The target is a DUF3368 domain-containing protein from Chloroflexota.

Target sequence: MRVGPVIANNTPLVAYWSISRLDILQTLFEEILIPPAIRDEFLASIPLDRFQSLLIAPWIKVVPLARPSAVDAFAGLDRGEAEVIALAQVQEARLVLLDERRARRYATRMSLPVSGTLGVLLLAKQEGLIEAVKPLMSGLIDSGLYVHRDLVDRITLLAGE

Starting nanobody, numbered sequentially along the chain: EVQLVESGGGLVRAGGSLRLSCAASLRTSSSVIIIMGWFRQDPGKEREFVAAIRWSSGETSYPDSVKGRFTISKDNARNAVYLQMNNLKPEDTAVYYCAVFYYDKASGQAYFYWGQGTQVTVSS

Backbone model:
Amino acid sequence: MRVGPVIANNTPLVAYWSISRLDILQTLFEEILIPPAIRDEFLASIPLDRFQSLLIAPWIKVVPLARPSAVDAFAGLDRGEAEVIALAQVQEARLVLLDERRARRYATRMSLPVSGTLGVLLLAKQEGLIEAVKPLMSGLIDSGLYVHRDLVDRITLLAGE
Amino acid sequence: EVQLVESGGGLVRAGGSLRLSCAASLRTSSSVIIIMGWFRQDPGKEREFVAAIRWSSGETSYPDSVKGRFTISKDNARNAVYLQMNNLKPEDTAVYYCAVFYYDKASGQAYFYWGQGTQVTVSS
């Protein structure tokens, strides 16, 4: 079993926060690391009418890159995605939470294990933390997560729903 | 530790105005205010959102119940927010709480705090 950390991009954090289910991430992974660019993106995403419900939990840790220029190797990625992948490489991450296709391709070429926001729901069902993926997927989509219908159908099929 | 000091509450007749003030005492230069705002509460109920301002941009938000009557503003130098409440109605009677959400670079943690509350009473 790989022993490295779990490292997350902004989209999974905002998504699970938006449906009040950050507990799923905590239970599955115990600790999540994020680079400073992702912290900045997450704090900028806070809705003003719901800011009292926001908690950056102590189990989400901000870890800066020792060499910030490492992001220059990742052409075509925004700063947050580049920092996530650079941090995951240095930390030898056991899992990287990424949704965007190009970022996932970089991570895969570097042999980093990858999952997305909806893949985490499937894992949560497999671990018995949720009874079904469909209600939570609907909540994520209603809260603004943009996903292709094909992915929704595939996750539903894999969950046996 | 942060302290929030609210003032400006009191008794006012319907149609009147009040201005609430709240200053945040952040003990270190590593702390960055992200959002400040106001909530209100009737006894036995959950706190209701009233107004907020994003510190970096000045973006504001209000629920429909107060939009057009209440205005939030900030003073960066004092780490303070103000709530101008106009055309007050008996339904606005509540304890008003200041709230702050801030990030501390030294600890790497974000924090949310409530003030002590200030009573606003609107008489018919």

All structures and binding outcomes here are computed predictions, and none comes from an experiment.

The first candidate carries p.Tyr111Asn in CDR3, and its predicted affinity is about the same. Neither side chain makes a lasting contact with the target, so the ring seems dispensable here. The starting nanobody remains the working design.

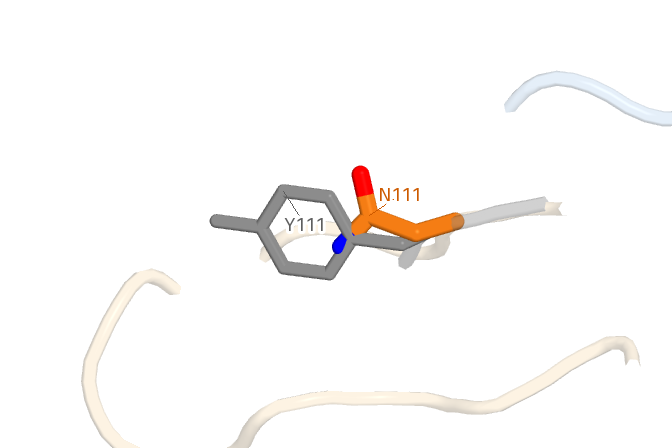
The p.Tyr111Asn swap, with the old side chain gray and the new one orange; target residues, blue in the close-ups, are too distant to appear here. Throughout, dashed lines are the polar contacts of just the one model drawn; some don't hold up in repeat predictions, and the text doesn't count them.

With p.Glu59Asp in CDR2, the modelled strength of binding persists. Glu59 rests against the target's Leu48, whereas the shorter Asp only grazes it. That contact appears to matter little, and Glu stays.

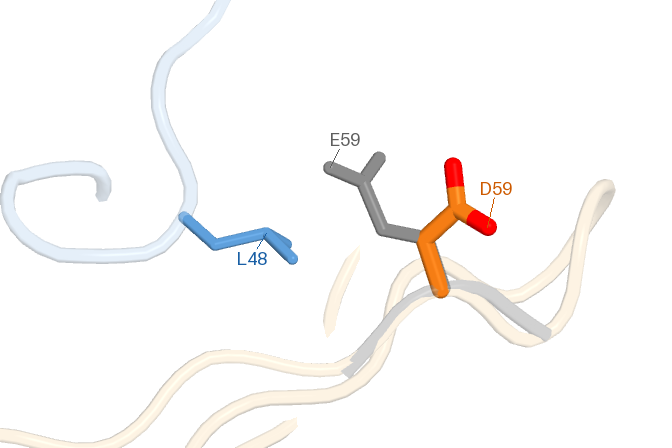
The p.Glu59Asp swap beside the target's Leu48.

On this prediction, p.Gly37Asn in CDR1 together with p.Arg54Lys in CDR2 would make binding far weaker. Gly37 lies at the edge of the target's Phe51, while Arg54 hydrogen-bonds to the backbone of the target's Ile46 and leans on Leu48. The candidate has no reliable docked structure. Asn may crowd Phe51, or Lys may fail to replace the guanidinium group, but the pair cannot separate these explanations.

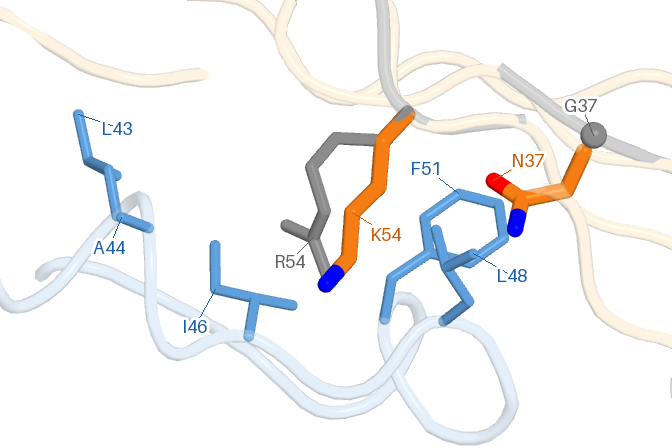
The p.Gly37Asn and p.Arg54Lys swaps laid onto the earlier pose, with the target's Leu43, Ala44, Ile46, Leu48 and Phe51.

The p.Thr60Trp candidate's computed affinity is essentially maintained. Both residues at this CDR2 position merely brush the target's Leu48, so the added bulk finds no new surface. Thr stays.

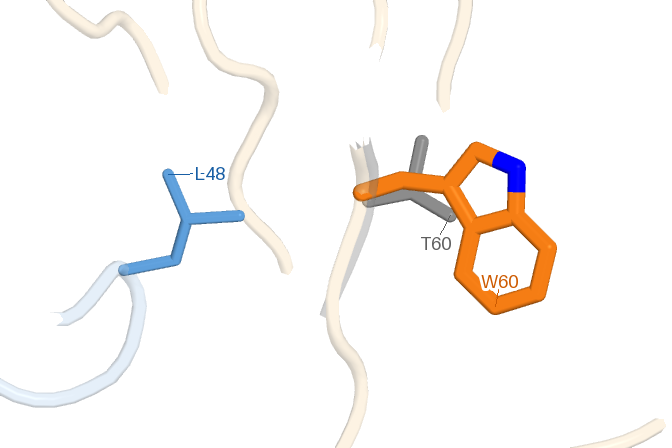
The p.Thr60Trp swap near the target's Leu48.

For p.Arg54Trp, the predicted strength of binding shrinks sharply. Arg54's hydrogen bond to the target's Ile46 backbone and its contact with Leu48 give way to an uncertain complex. A rigid indole probably cannot reproduce the reach and hydrogen-bond geometry of Arg.

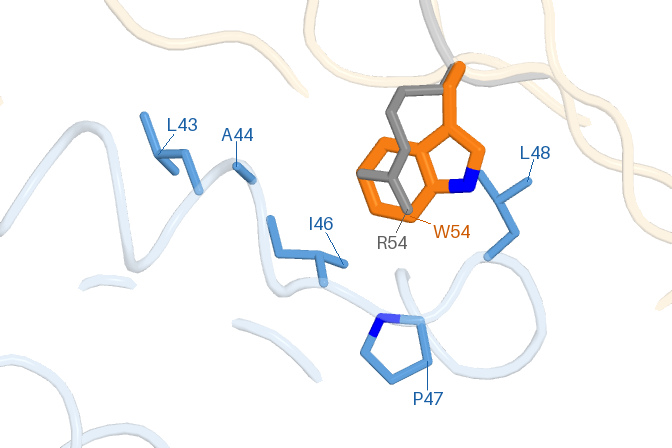
The p.Arg54Trp swap laid onto the earlier pose, with the target's Ala44, Ile46 and Leu48.

In CDR3, p.Phe101Tyr is expected to make binding stronger. Phe101 sits against the target's Leu43, Ile46, Phe51 and Leu54, and Tyr keeps all but Leu54. The hydroxyl has no identified partner, so the contacts do not explain the gain. This candidate becomes the working design.

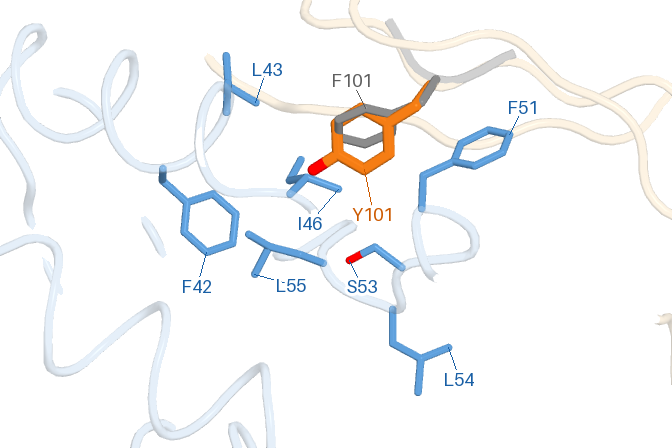
The p.Phe101Tyr swap among the target's Leu43, Ile46, Phe51 and Leu54.

The p.Ser31Asn candidate's predicted affinity decreases. Neither residue at this CDR1 position holds a steady contact with the target. Elsewhere, the binder's Tyr101 picks up the target's Leu55 and its Ala110 picks up Ile56, which leaves the decline unexplained. The swap is set aside.

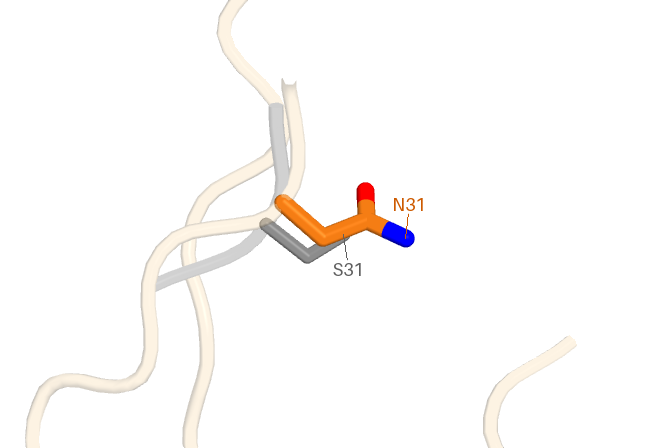
The p.Ser31Asn swap, with no target residue near enough to draw.

With p.Tyr103Asn in CDR3, modelled binding falls steeply. Tyr103 hydrogen-bonds to the target's Arg39 and lies against both Arg39 and Leu43, whereas the Asn candidate cannot be placed with confidence. Asn can form hydrogen bonds, but likely lacks the length and flat surface to serve these two helical residues.

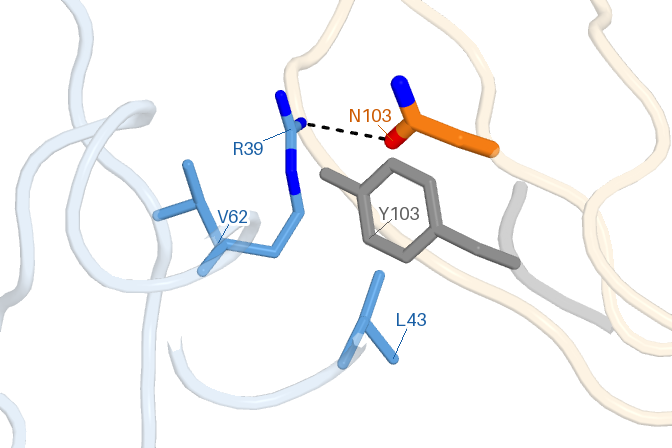
The p.Tyr103Asn swap by the target's Arg39 and Leu43.

On this prediction, p.Ile35Thr in CDR1 would make binding much weaker. Ile35 nestles among the target's Ile46, Leu48 and Phe51, and with Thr no dependable complex emerges. Thr keeps the branched shape but is smaller and polar, which suggests that this oily patch needs a fully nonpolar partner.

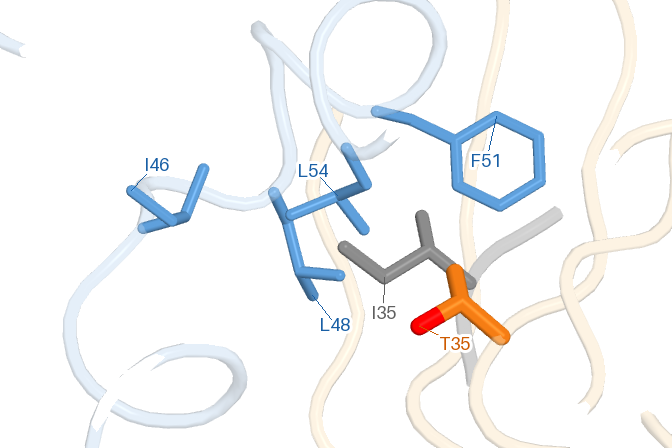
The p.Ile35Thr swap among the target's Ile46, Leu48 and Phe51.

Combining p.Tyr101Phe and p.Tyr111Asp greatly decreases computed affinity. In the working design, Tyr101 meets the target's Leu43, Ile46 and Phe51, and Tyr111 skims Ile56; the candidate's placement is unresolved. It differs from the starting nanobody, which does dock, only by Asp111. That points to the acid, perhaps because its charge suits the nearby nonpolar surface poorly.

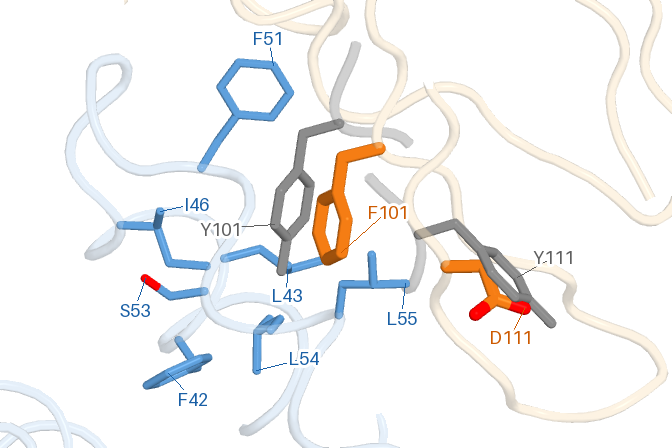
The p.Tyr101Phe and p.Tyr111Asp swaps, with the target's Leu43, Ile46, Phe51, Leu54 and Leu55.

For p.Val100Ile in CDR3, the predicted strength of binding shrinks. Both side chains make only glancing contact with the target's Phe51, so the interface offers no clear cause. Val stays.

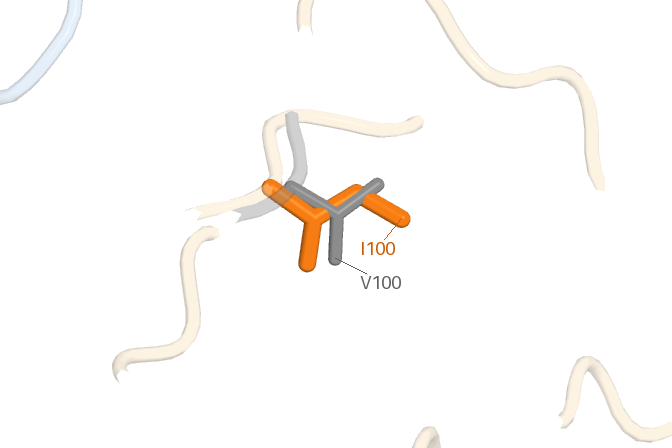
The p.Val100Ile swap, with no target residue close enough to be shown.

Together, p.Tyr101Phe and p.Gln109Lys are expected to make binding far weaker. Tyr101 lies on the target's Leu43, Ile46 and Phe51, and Gln109 in CDR3 rests on Pro58, but the candidate settles into no credible arrangement. Since the starting nanobody docks with Phe101, Lys109 is the likelier cause, possibly through the charge it brings beside the proline.

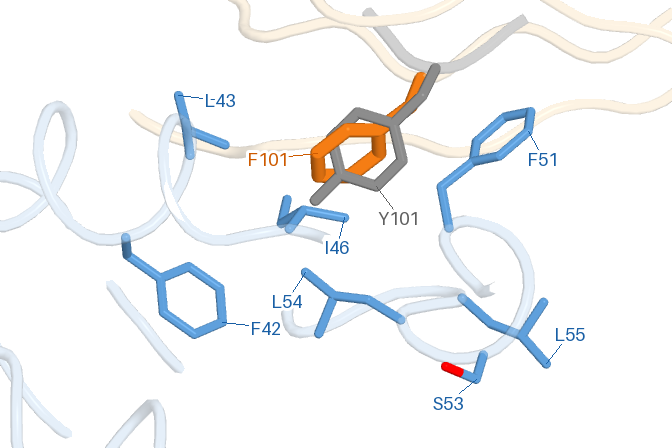
The p.Tyr101Phe swap of this pair, among the target's Leu43, Ile46, Phe51 and Leu54.

The p.Tyr103Arg candidate's modelled affinity drops a long way. No trustworthy structure replaces Tyr103's contacts with the target's Arg39 and Leu43. Arg has the length that Asn lacks, but would bring a positive charge up to Arg39. Both results suggest that the site prefers a neutral ring with a polar tip.

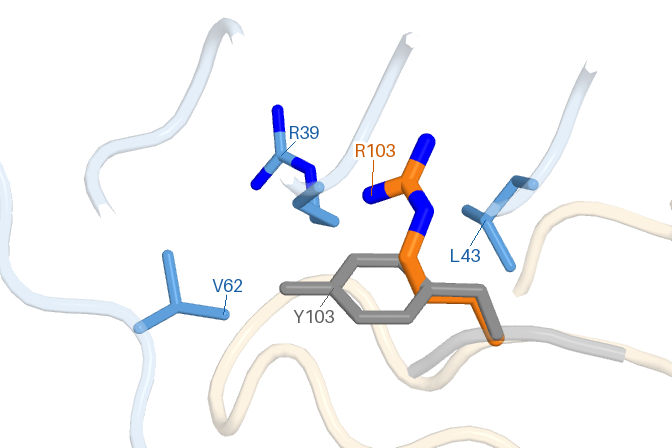
The p.Tyr103Arg swap laid onto the earlier pose, with the target's Arg39 and Leu43.

With p.Arg54Met, predicted binding shrinks severely, and the docking becomes uncertain. Met could plausibly cover the target's Leu48 as Arg does, but cannot donate a side-chain hydrogen bond to the Ile46 backbone. Taken with the Trp result, this implies that nonpolar contact alone is not enough here.

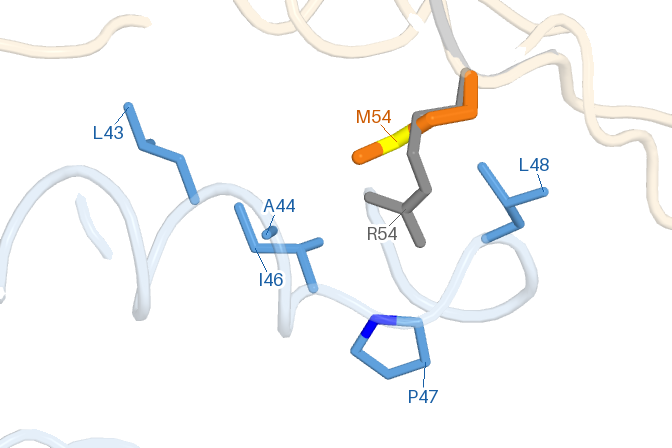
The p.Arg54Met swap laid onto the earlier pose, with the target's Ala44, Ile46 and Leu48.

On this prediction, p.Tyr101Trp would make binding much weaker. Tyr fits against the target's Leu43, Ile46 and Phe51, while Trp yields no convincing complex. The double ring may be too large for a space that accepts Phe or Tyr.

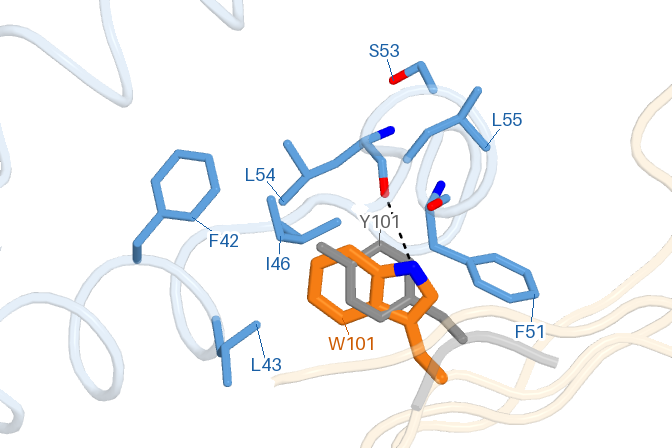
The p.Tyr101Trp swap among the target's Leu43, Ile46, Phe51 and Leu54.

Pairing p.Ser31Asn with p.Tyr101Gly greatly increases predicted affinity. Position 31 still has no steady target contact, and Gly101 trades the ring's contacts with the target's Leu43, Ile46 and Phe51 for a light touch on Phe51 and Leu54. Other binder residues gain partners: Ile34 meets Leu54, Tyr103 meets Ile56, and Ala110 meets Leu55.

Removing the ring may let the surrounding loops settle closer, though size cannot be the whole story, since Tyr outperforms Phe. Asn31 alone is unfavorable, which makes Gly101 the likelier contributor, but Gly101 is untested by itself. Both swaps enter the working design.

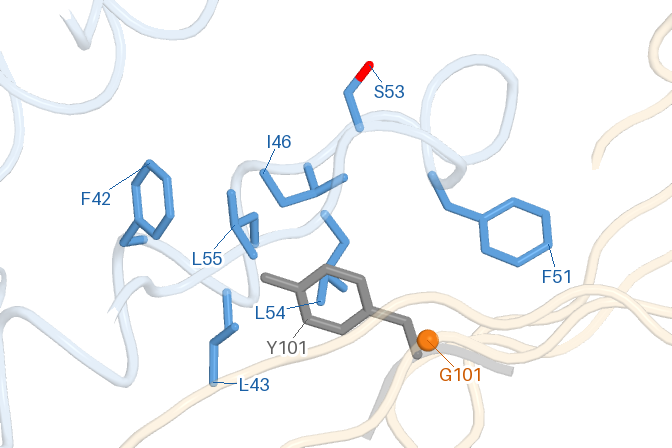
The p.Tyr101Gly swap, with the target's Leu43, Ile46, Phe51 and Leu54.

For p.Ala110Glu with p.Tyr111Asp, the computed strength of binding falls dramatically. Ala110 now lies against the target's Leu55 and Ile56 and shares a backbone-to-backbone hydrogen bond with Ile56, while Tyr111 grazes Leu54. The candidate cannot be docked reliably. Two acids are probably a poor match for this aliphatic stretch, although their separate effects are unknown.

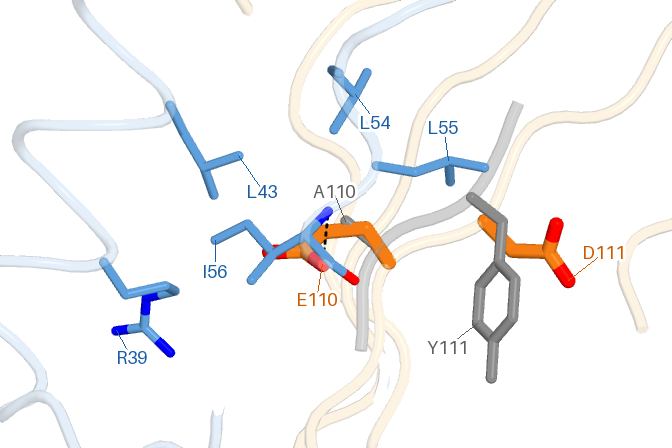
The p.Ala110Glu and p.Tyr111Asp swaps, with the target's Leu54, Leu55 and Ile56.

Finally, p.Tyr111Gly is expected to make binding stronger. Gly, like Tyr, only brushes the target's Leu54, and the binder's Ala110 loses its contact with Leu55. The contacts do not account for the gain, though added backbone freedom in CDR3 is one possibility. The swap is kept.

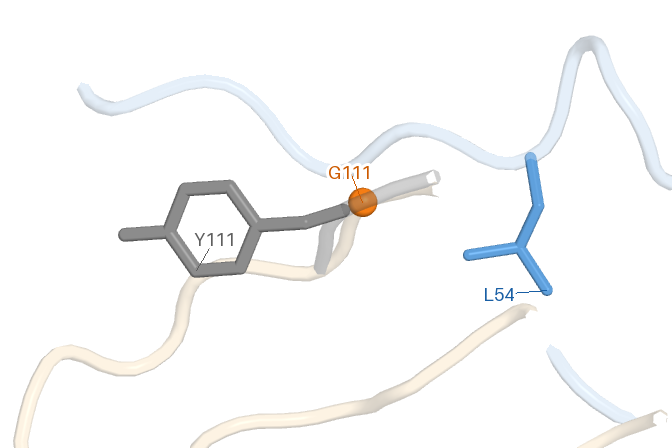
The p.Tyr111Gly swap near the target's Leu54.

This last working design is the best overall. It carries p.Ser31Asn, p.Phe101Gly and p.Tyr111Gly relative to the start, has a confidently modelled interface, and is predicted to bind far more strongly.

Final sequence: EVQLVESGGGLVRAGGSLRLSCAASLRTSSNVIIIMGWFRQDPGKEREFVAAIRWSSGETSYPDSVKGRFTISKDNARNAVYLQMNNLKPEDTAVYYCAVGYYDKASGQAGFYWGQGTQVTVSS

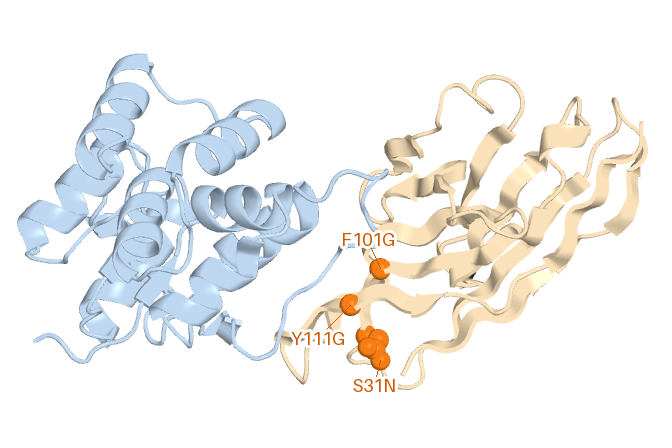
The final complex, with the target pale blue, the binder pale orange and side chains that differ from the start as orange spheres.

The predictions favor a binder that covers the target's nonpolar surface from Leu43 to Pro58 and anchors itself with a few hydrogen bonds. The clearest preferences on the binder are nonpolar Ile35 against the target's Leu48 and Phe51, Arg54 bonding to the Ala44 and Ile46 backbone, and Tyr103 bonding to Arg39 while covering Leu43 and Ile56. In CDR3, small Ala110 pairs its backbone with the target's Ile56, and neutral Gln109 rests on Pro58. The binder's Ile34, Phe39, Phe49, Ala52, Ala99 and Phe112 supply further nonpolar contact, though none is varied here.

The predictions also favor Gly at binder positions 101 and 111, in a design that includes Asn31, while positions 59 and 60 tolerate the swaps tried. They argue against replacing Arg54 or Tyr103, making position 35 polar, and placing Ile at 100 or Trp at 101. Charged residues at 109 to 111 also look best avoided, although that evidence comes entirely from paired swaps.